# Mutating a minibinder against a Deinococcus DUF302 protein

The target is a DUF302 domain-containing protein from Deinococcus.

Target sequence: MTDFALKRTVEADVDAVLERLKTALLAEGLGVLYSLEFSDIIAEKTGHQLPNRVVGFGVCSPDLARQALEFDPSIAALLPCGAFVIGTQNGTEVGFLDPALALGLTGNEALGPLGDQAKTMFQRVLAAV

Starting binder sequence: STLRERVLAQLYKRIAFYDREEAEEKAEEFRERSEDELSLEELADVAAELLAEFVAELDGGDEEAAKALLKKAIIRSVRENQ

Computed backbone of the complex, before any changes:
């Protein structure tokens, strides 16, 4: 089974990690387009409490998104890149969908360098949280 | 373009993602606090201070730690975009 996420566990609570993540994203020229408290949403809509707090985000590099969409506008289905923060017993897990895998779904080898660039940016973000 | 202008562009685009009016205000402050003769490190120091202020206004947090990270990122971005 292929691991689809770049991720790291941080010894801090979810709110501290969320704050540090926003700064690390800004440092890379990335921004957050949306944020979803999935655990709250699921509890409200279904009555079921997930065992962990789960926050999902859409993150965007406008420059990389422009380049991807110029290659193929249907890449909009893969954007913005998914990110998550999960509260666990062992700390807070933070991660991103691997953009090299995501762009690989297109089958377009010309997108390889773009995916590698995005992956490097996300790895720097994870290291800085 | 000058080093000063290139550093300003990096400051501006990061804020403008969220708030173009704030980006203009911070750009003006950057011009007031800097001059063309400053080194890349000195220019990045001014820009990182302004970015750290912006980040603190959004969510709070440790402005000092944010400044160090942001300065390093700005320097890298300017060098890569030459």
């Amino acid at each position: 089974m292929t691991d689809f996420a770049l991720k790291r566990t941080v010894e801090a609570d979810v709110d501290a990690v969320l704050e540090r993540l926003k700064t690390a994203l800004l440092a890379e020229g990335l921004g957050v387009l949306y944020s979803l408290e999935f655990s709250d949403i699921i509890a409200e809509k279904t009555g079921h409490q997930l065992p962990n707090r789960v926050v999902g985000f859409g993150v965007c590099s406008p420059d990389l998104a422009r380049q991807a969409l110029e290659f193929d506008p249907s890449i909009a289905a893969l954007l913005p890149c998914g990110a998550f923060v999960i509260g666990t017993q062992n700390g807070t897990e933070v991660g991103f969908l691997d953009p090299a895998l995501a762009l690989g779904l297109t089958g377009n080898e010309a997108l390889g360098p773009l995916g590698d660039q995005a992956k490097t940016m996300f790895q720097r973000v994870l290291a800085a949280v | 373009s000058t080093l000063r202008e290139r550093v300003l562009a990096q400051l501006y685009k990061r804020i403008a993602f969220y708030d173009r009016e704030e980006a203009e205000e911070k750009a003006e402050e950057f011009r007031e606090r800097s001059e063309d003769e400053l080194s890349l490190e000195e220019l990045a120091d001014v820009a990182a201070e302004l970015l750290a202020e912006f980040v603190a206004e959004l969510d709070g947090g440790d402005e000092e730690a944010a400044k160090a990270l942001l300065k390093k990122a700005i320097i890298r971005s300017v060098r890569e975009n030459q």

All structures here were computed, so read every effect on binding as a prediction rather than a measurement.

## Candidate 1: R14T, F54W, L70W and R76N

When it came to R14T, F54W, L70W and R76N together, predicted binding got much worse. In the incumbent, still the starting design, R14 on helix 1 hydrogen-bonded to the backbone of target L26 and A27 and rested against L26 and G29. F54 on helix 3 grazed target L26. On helix 4, L70 leaned on target L26 and A27, while R76 formed a salt bridge with target E28.

The mutant could not be placed reliably on the target. Shortening both arginines plausibly cost their polar contacts, and the tryptophans may have crowded the interface, but the blame could not be divided.

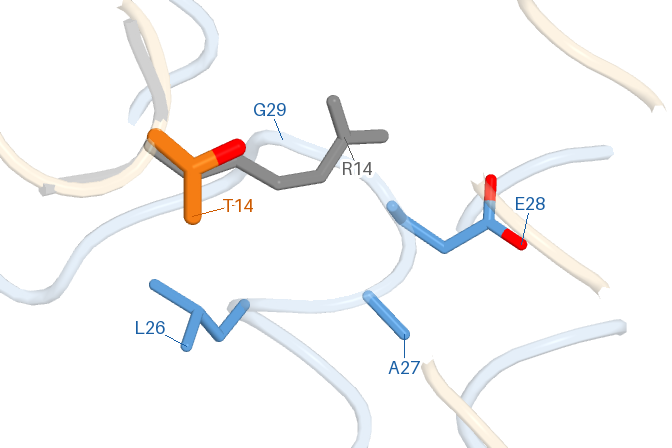
R14T laid onto the incumbent's pose near target L26, A27, E28 and G29, with the old side chain gray, the new one orange and target residues blue. The close-ups each come from a single predicted structure, whose polar contacts are dashed; some don't hold up in repeat predictions, and the text doesn't count them.

## Candidate 2: R76M

Bearing R76M, the binder was predicted to bind far less strongly. Besides pairing with target E28, R76 had lain against target R124, despite their shared positive charge. Methionine kept no lasting contact, and a salt bridge from binder K13 to target D63 vanished too. The arginine's attraction to E28 apparently outweighed any repulsion from R124, and an uncharged chain could not replace it.

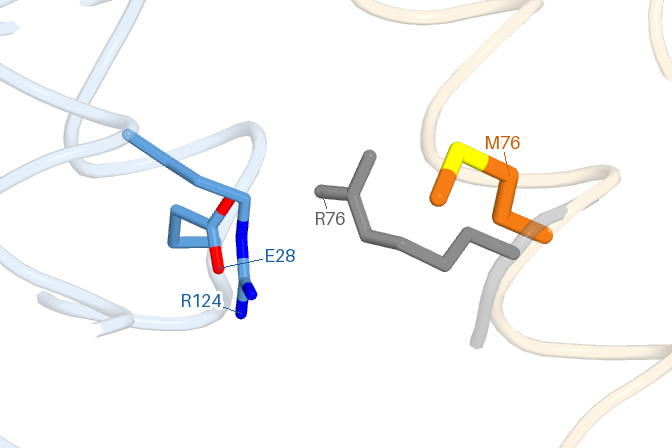
R76M beside target E28 and R124.

## Candidate 3: R14Y and L69A

For the binder in complex with the target, R14Y with L69A was a large affinity-reducing change in the prediction. No dependable binding arrangement emerged. L69, on helix 4, had covered target T23, A24, A27 and A128, a patch of small side chains that alanine would struggle to reach. Tyrosine may also have been unable to reproduce R14's backbone hydrogen bonds. Either mutation could have been responsible.

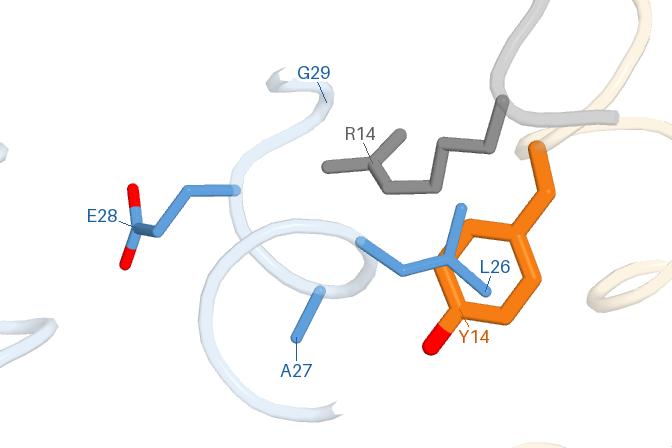
R14Y with target L26, A27, E28 and G29.

## Candidate 4: F54M and D62K

The F54M and D62K variant was expected to lose affinity. M54 settled against target L26 more fully than phenylalanine had, and binder L51 joined it. However, loop residue 62 lost its faint contact with target E19, binder D59 lost its salt bridge to target K22, and binder L69 slipped off target A24. A lysine near an acidic residue might sound attractive, but K62 never engaged E19. The extra contact at L26 seemingly did not repay the losses.

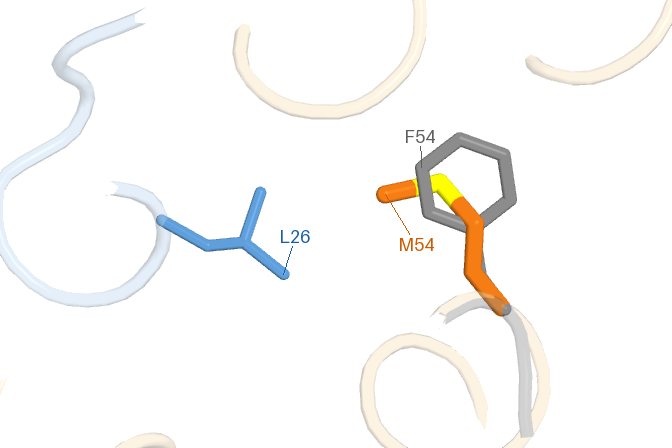
F54M next to target L26.

## Candidate 5: F17I

What F17I produced was weaker predicted binding. From helix 1, the F17 ring had spread over target G31, V32, L33, C60 and P62. Isoleucine kept G31 and P62 and picked up L30, but let go of V32, L33 and C60. Being hydrophobic was evidently not enough: this surface seemed to need the reach and flat face of phenylalanine.

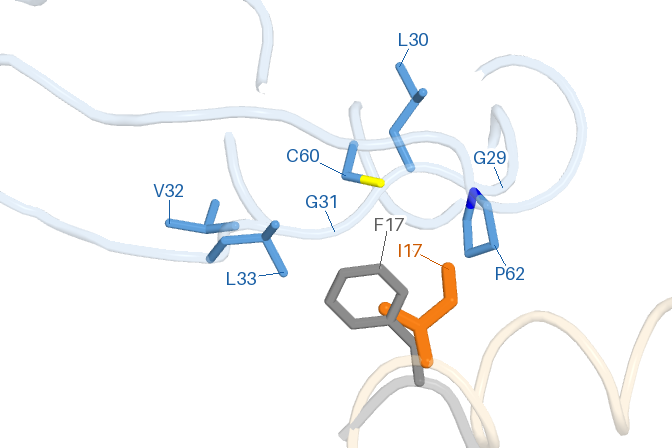
F17I among target G29, L30, G31, V32, L33, C60 and P62.

## Candidate 6: E22K and A73G

With E22K and A73G, predicted binding got better, and this candidate became the incumbent. Binder position 22, on helix 2, had no sustained target contact before or after. On helix 4, A73 had pressed against target A27, which glycine only skimmed. Meanwhile, binder L51 gained contact with target L26, and binder L70 with target T23.

Removing a methyl group may have let the helices settle differently, although glycine usually destabilizes a helix. The charge reversal could also have contributed, and neither mutation was tested alone.

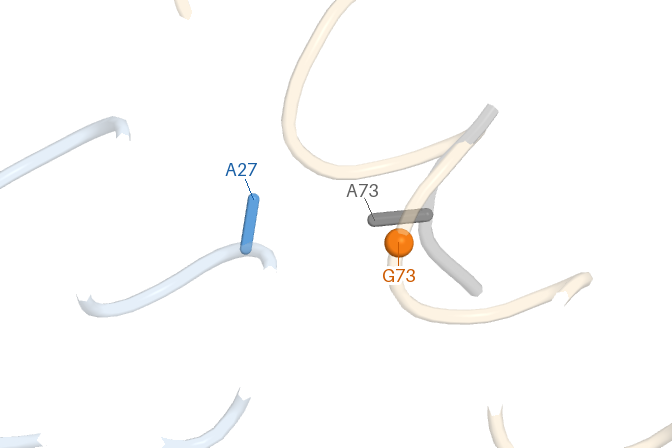
A73G facing target A27.

## Candidate 7: R14Y

Carrying R14Y as its only new mutation, the binder was predicted to bind much less strongly. As with candidate 3, no trustworthy complex formed, this time with L69 intact. Arginine's long, flexible chain had delivered hydrogen-bond donors to the backbone of target L26 and A27, near the end of a helix, where exposed carbonyls welcome a positive group. A rigid, neutral tyrosine was probably a poor substitute.

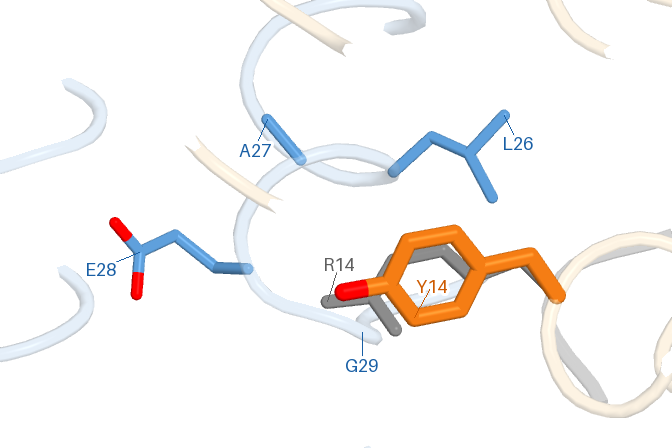
R14Y alongside target L26, A27, E28 and G29.

## Candidate 8: G61P, A66D, L69F and L70P

In the modelled complex, G61P, A66D, L69F and L70P amounted to a severe loss of affinity. The binder had no convincing position on the target. Its loop residue G61 had made a backbone hydrogen bond to target E19, A66 had brushed target T23, and both leucines had sat against the target helix carrying T23 and A27.

Proline lacks a backbone NH, so it could have disrupted both the loop and helix 4. The added charge at 66 and bulk at 69 were suspects too.

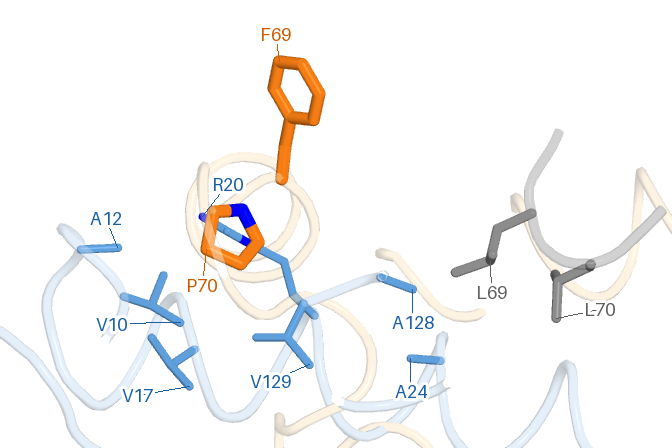
L69F and L70P laid onto the incumbent's pose, with target V10, A12, V17, R20, A24, A128 and V129.

## Candidate 9: L70S

The L70S variant was predicted to lose a great deal of affinity. Leucine had spanned target T23, L26 and A27, whereas small, polar serine only just reached A27. Binder Y18, F54 and V55 gained contact with target L26, but binder G61 lost its hydrogen bond to target E19 and binder L69 left target T23. In this design, removing the leucine appeared to rearrange the surrounding interface unfavorably.

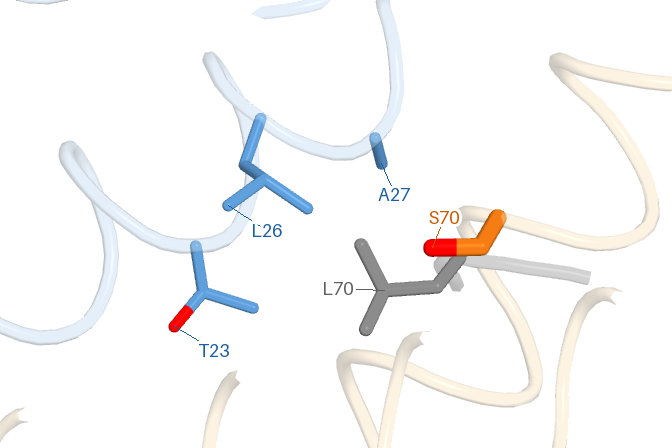
L70S opposite target T23, L26 and A27.

## Candidate 10: D59F

D59F produced tighter predicted binding and joined E22K and A73G in the incumbent. At this helix 3 position, the salt bridge to target K22 gave way to a phenylalanine lying against the same lysine. Binder V55 gained contact with target T23, while binder L51 released target L26.

Exposed salt bridges often contribute little because water competes for both charges. Covering the lysine's hydrocarbon stem with a ring may have been worth more.

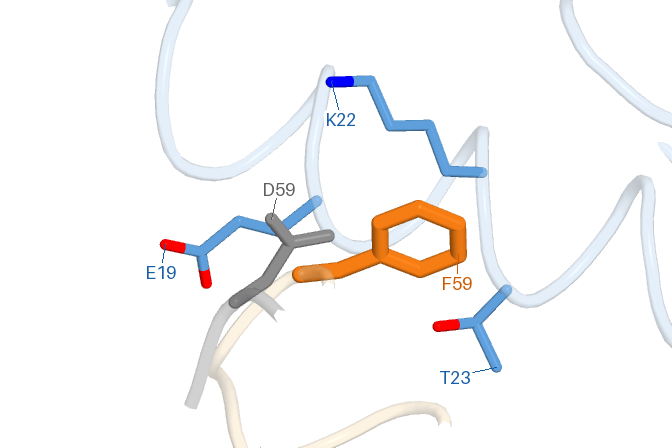
D59F near target E19, K22 and T23.

## Candidate 11: Y18S, L70A, I74T and R76H

As for Y18S, L70A, I74T and R76H, predicted binding got far worse. The calculation found no reliable way to seat the binder. Y18, on helix 1, had rested on target G31 and hydrogen-bonded to the backbone of target V32, probably beyond serine's reach. The other mutations trimmed L70, made polar a residue that grazed target A27, and replaced the salt-bridging R76 with a shorter, mostly neutral histidine. Their separate costs remained unknown.

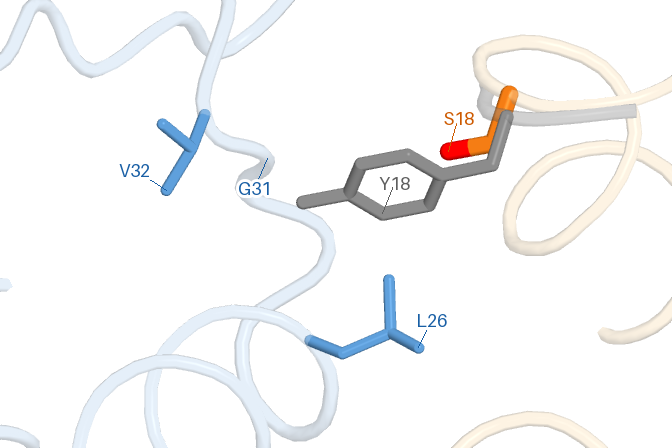
Y18S laid onto the incumbent's pose, with target L26, G31 and V32.

## Candidate 12: V46T, E57K, A65R and S77A

Bearing V46T, E57K, A65R and S77A, the binder was expected to bind more strongly, and all four entered the incumbent. Positions 46 and 57 on helix 3 and 77 on helix 4 had no persistent target contact in either form. On helix 4, R65 reached where alanine had not, lying along target R20 and hydrogen-bonding to the backbone of target A128. Binder Y18 also gained target L26, while binder L70 lost target T23.

Arginines can stack despite their like charges, so R65 offered the most visible explanation, though the other mutations may have helped indirectly.

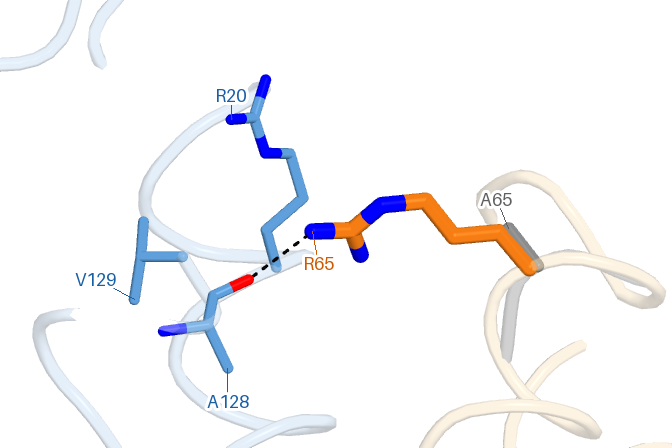
A65R with target R20, A128 and V129.

## Candidate 13: F17Y, V55L, R65Q and L70F

For the complex, F17Y, V55L, R65Q and L70F made a strongly affinity-reducing combination, as predicted. Y17 hydrogen-bonded to the backbone of target G29 but abandoned target V32, L33 and C60, and neighboring binder Y18 lost its hydrogen bond to target V32. Q65 made none of arginine's contacts. L55 still met target T23, and F70 added T23 to the leucine's contacts.

The altered ring contacts and the loss of R65 were both plausible causes. A new hydrogen bond did not rescue the combination.

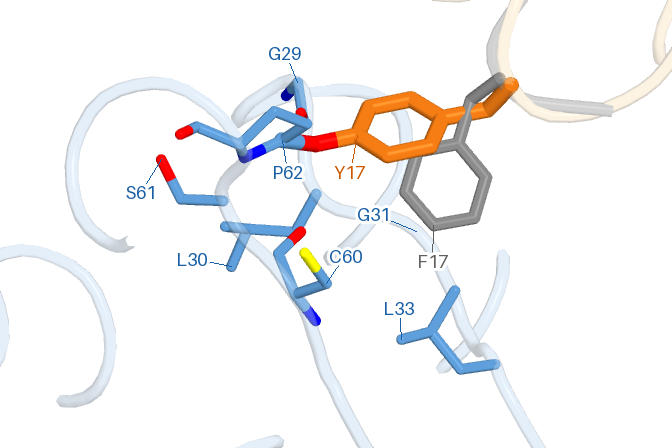
F17Y among target G29, L30, G31, L33, C60, S61 and P62.

## Candidate 14: L70S and K72E

The L70S and K72E variant was predicted to keep roughly the incumbent's affinity, and it was not adopted. Serine again gave up target L26 and barely reached A27, and binder L69 again left target T23. Position 72, on helix 4, stayed clear of the target. Binder R65, however, gained a hydrogen bond to the backbone of target R20.

L70S had been very costly in candidate 9. Here, the mutations adopted since then, or K72E itself, may have cushioned it, so the value of L70 seemed to depend on context.

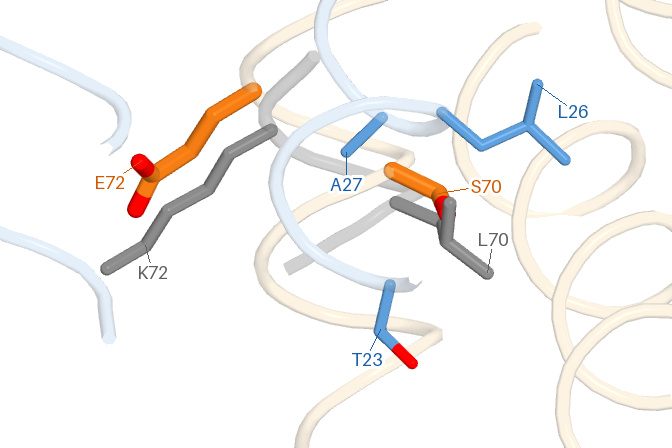
L70S and K72E, with target T23, L26 and A27.

## Candidate 15: L69M and R76G

What L69M and R76G yielded was weaker predicted binding. Methionine retained target T23 and A24 but lost A128, and binder R65 lost its hydrogen bond to that residue. Glycine removed the contacts with target E28 and R124. Binder L70 regained target T23, apparently too little to compensate. The result agreed with candidate 2 on the value of R76, though L69M may have shared the blame.

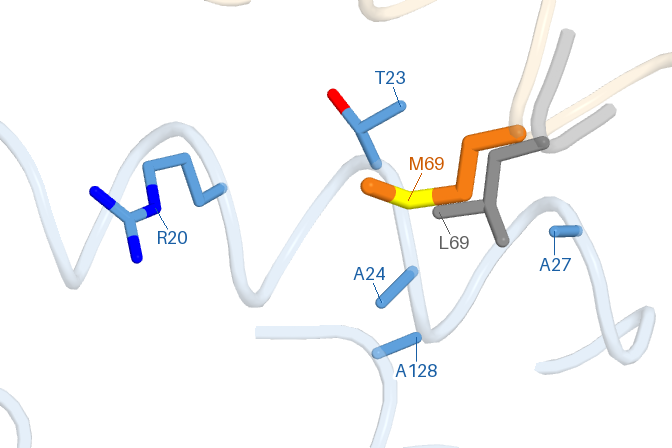
L69M near target R20, T23, A24, A27 and A128.

## Candidate 16: R65Y

When it came to R65Y, predicted binding got worse. Tyrosine still lay against target R20 and hydrogen-bonded to the backbone of target A128. It also removed the pairing of like charges, and binder L70 regained target T23. The contacts therefore did not explain the decline.

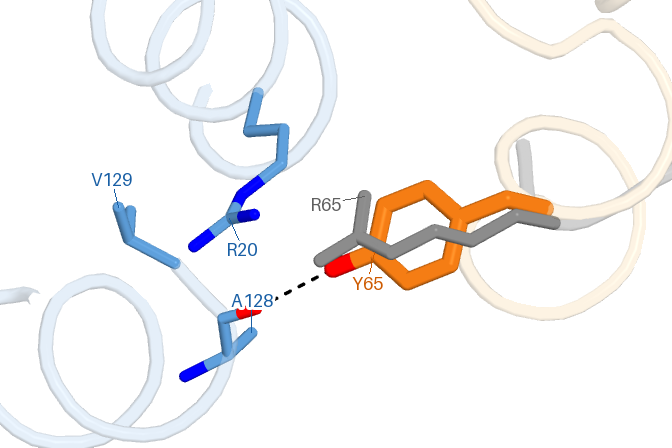
R65Y beside target R20, A128 and V129.

## The final design

Candidate 12 was the best overall, carrying E22K, V46T, E57K, D59F, A65R, A73G and S77A. Its interface was modelled with confidence, and its predicted binding was far better than that of the starting design.

Final binder sequence: STLRERVLAQLYKRIAFYDREKAEEKAEEFRERSEDELSLEELADTAAELLAEFVAKLFGGDEERAKALLKKGIIRAVRENQ

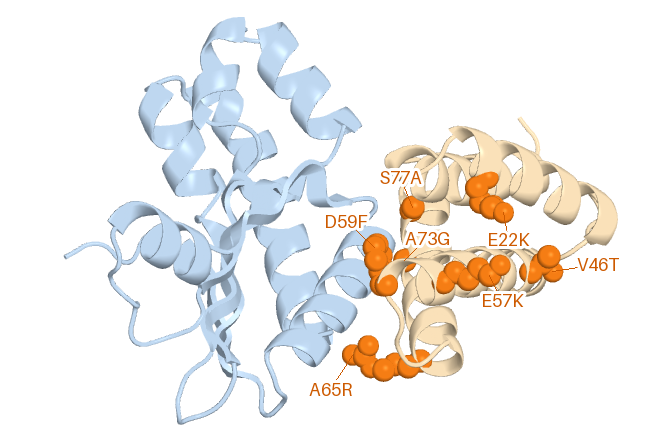
The whole final complex, with the target pale blue, the binder pale orange and side chains that differ from the start as orange spheres.

## What this target wants from a binder

The predictions favored hydrophobic cover along the target helix from K22 to A27. Binder F59 lay against K22 and did better than a salt-bridging aspartate. Binder V55, L69 and L70 covered the rest of that face, with L69 extending to target A128. Leucine was the safer choice at 70, although one later combination tolerated serine.

On the neighboring target strands, the models preferred phenylalanine at binder position 17, spanning target G31, V32, L33, C60 and P62. Binder Y18 added a hydrogen bond to the backbone of target V32, though it was never mutated alone.

Arginine was favored at binder position 14 for the backbone of target L26 and A27, at 76 for target E28, and at 65 for target R20 and the backbone of A128. The predictions argued against replacing these arginines, even where a like charge sat nearby, and against swapping F17 for a shorter, branched side chain. Prolines in the contacting loop and helix 4 also looked risky, on the weaker evidence of one combined candidate.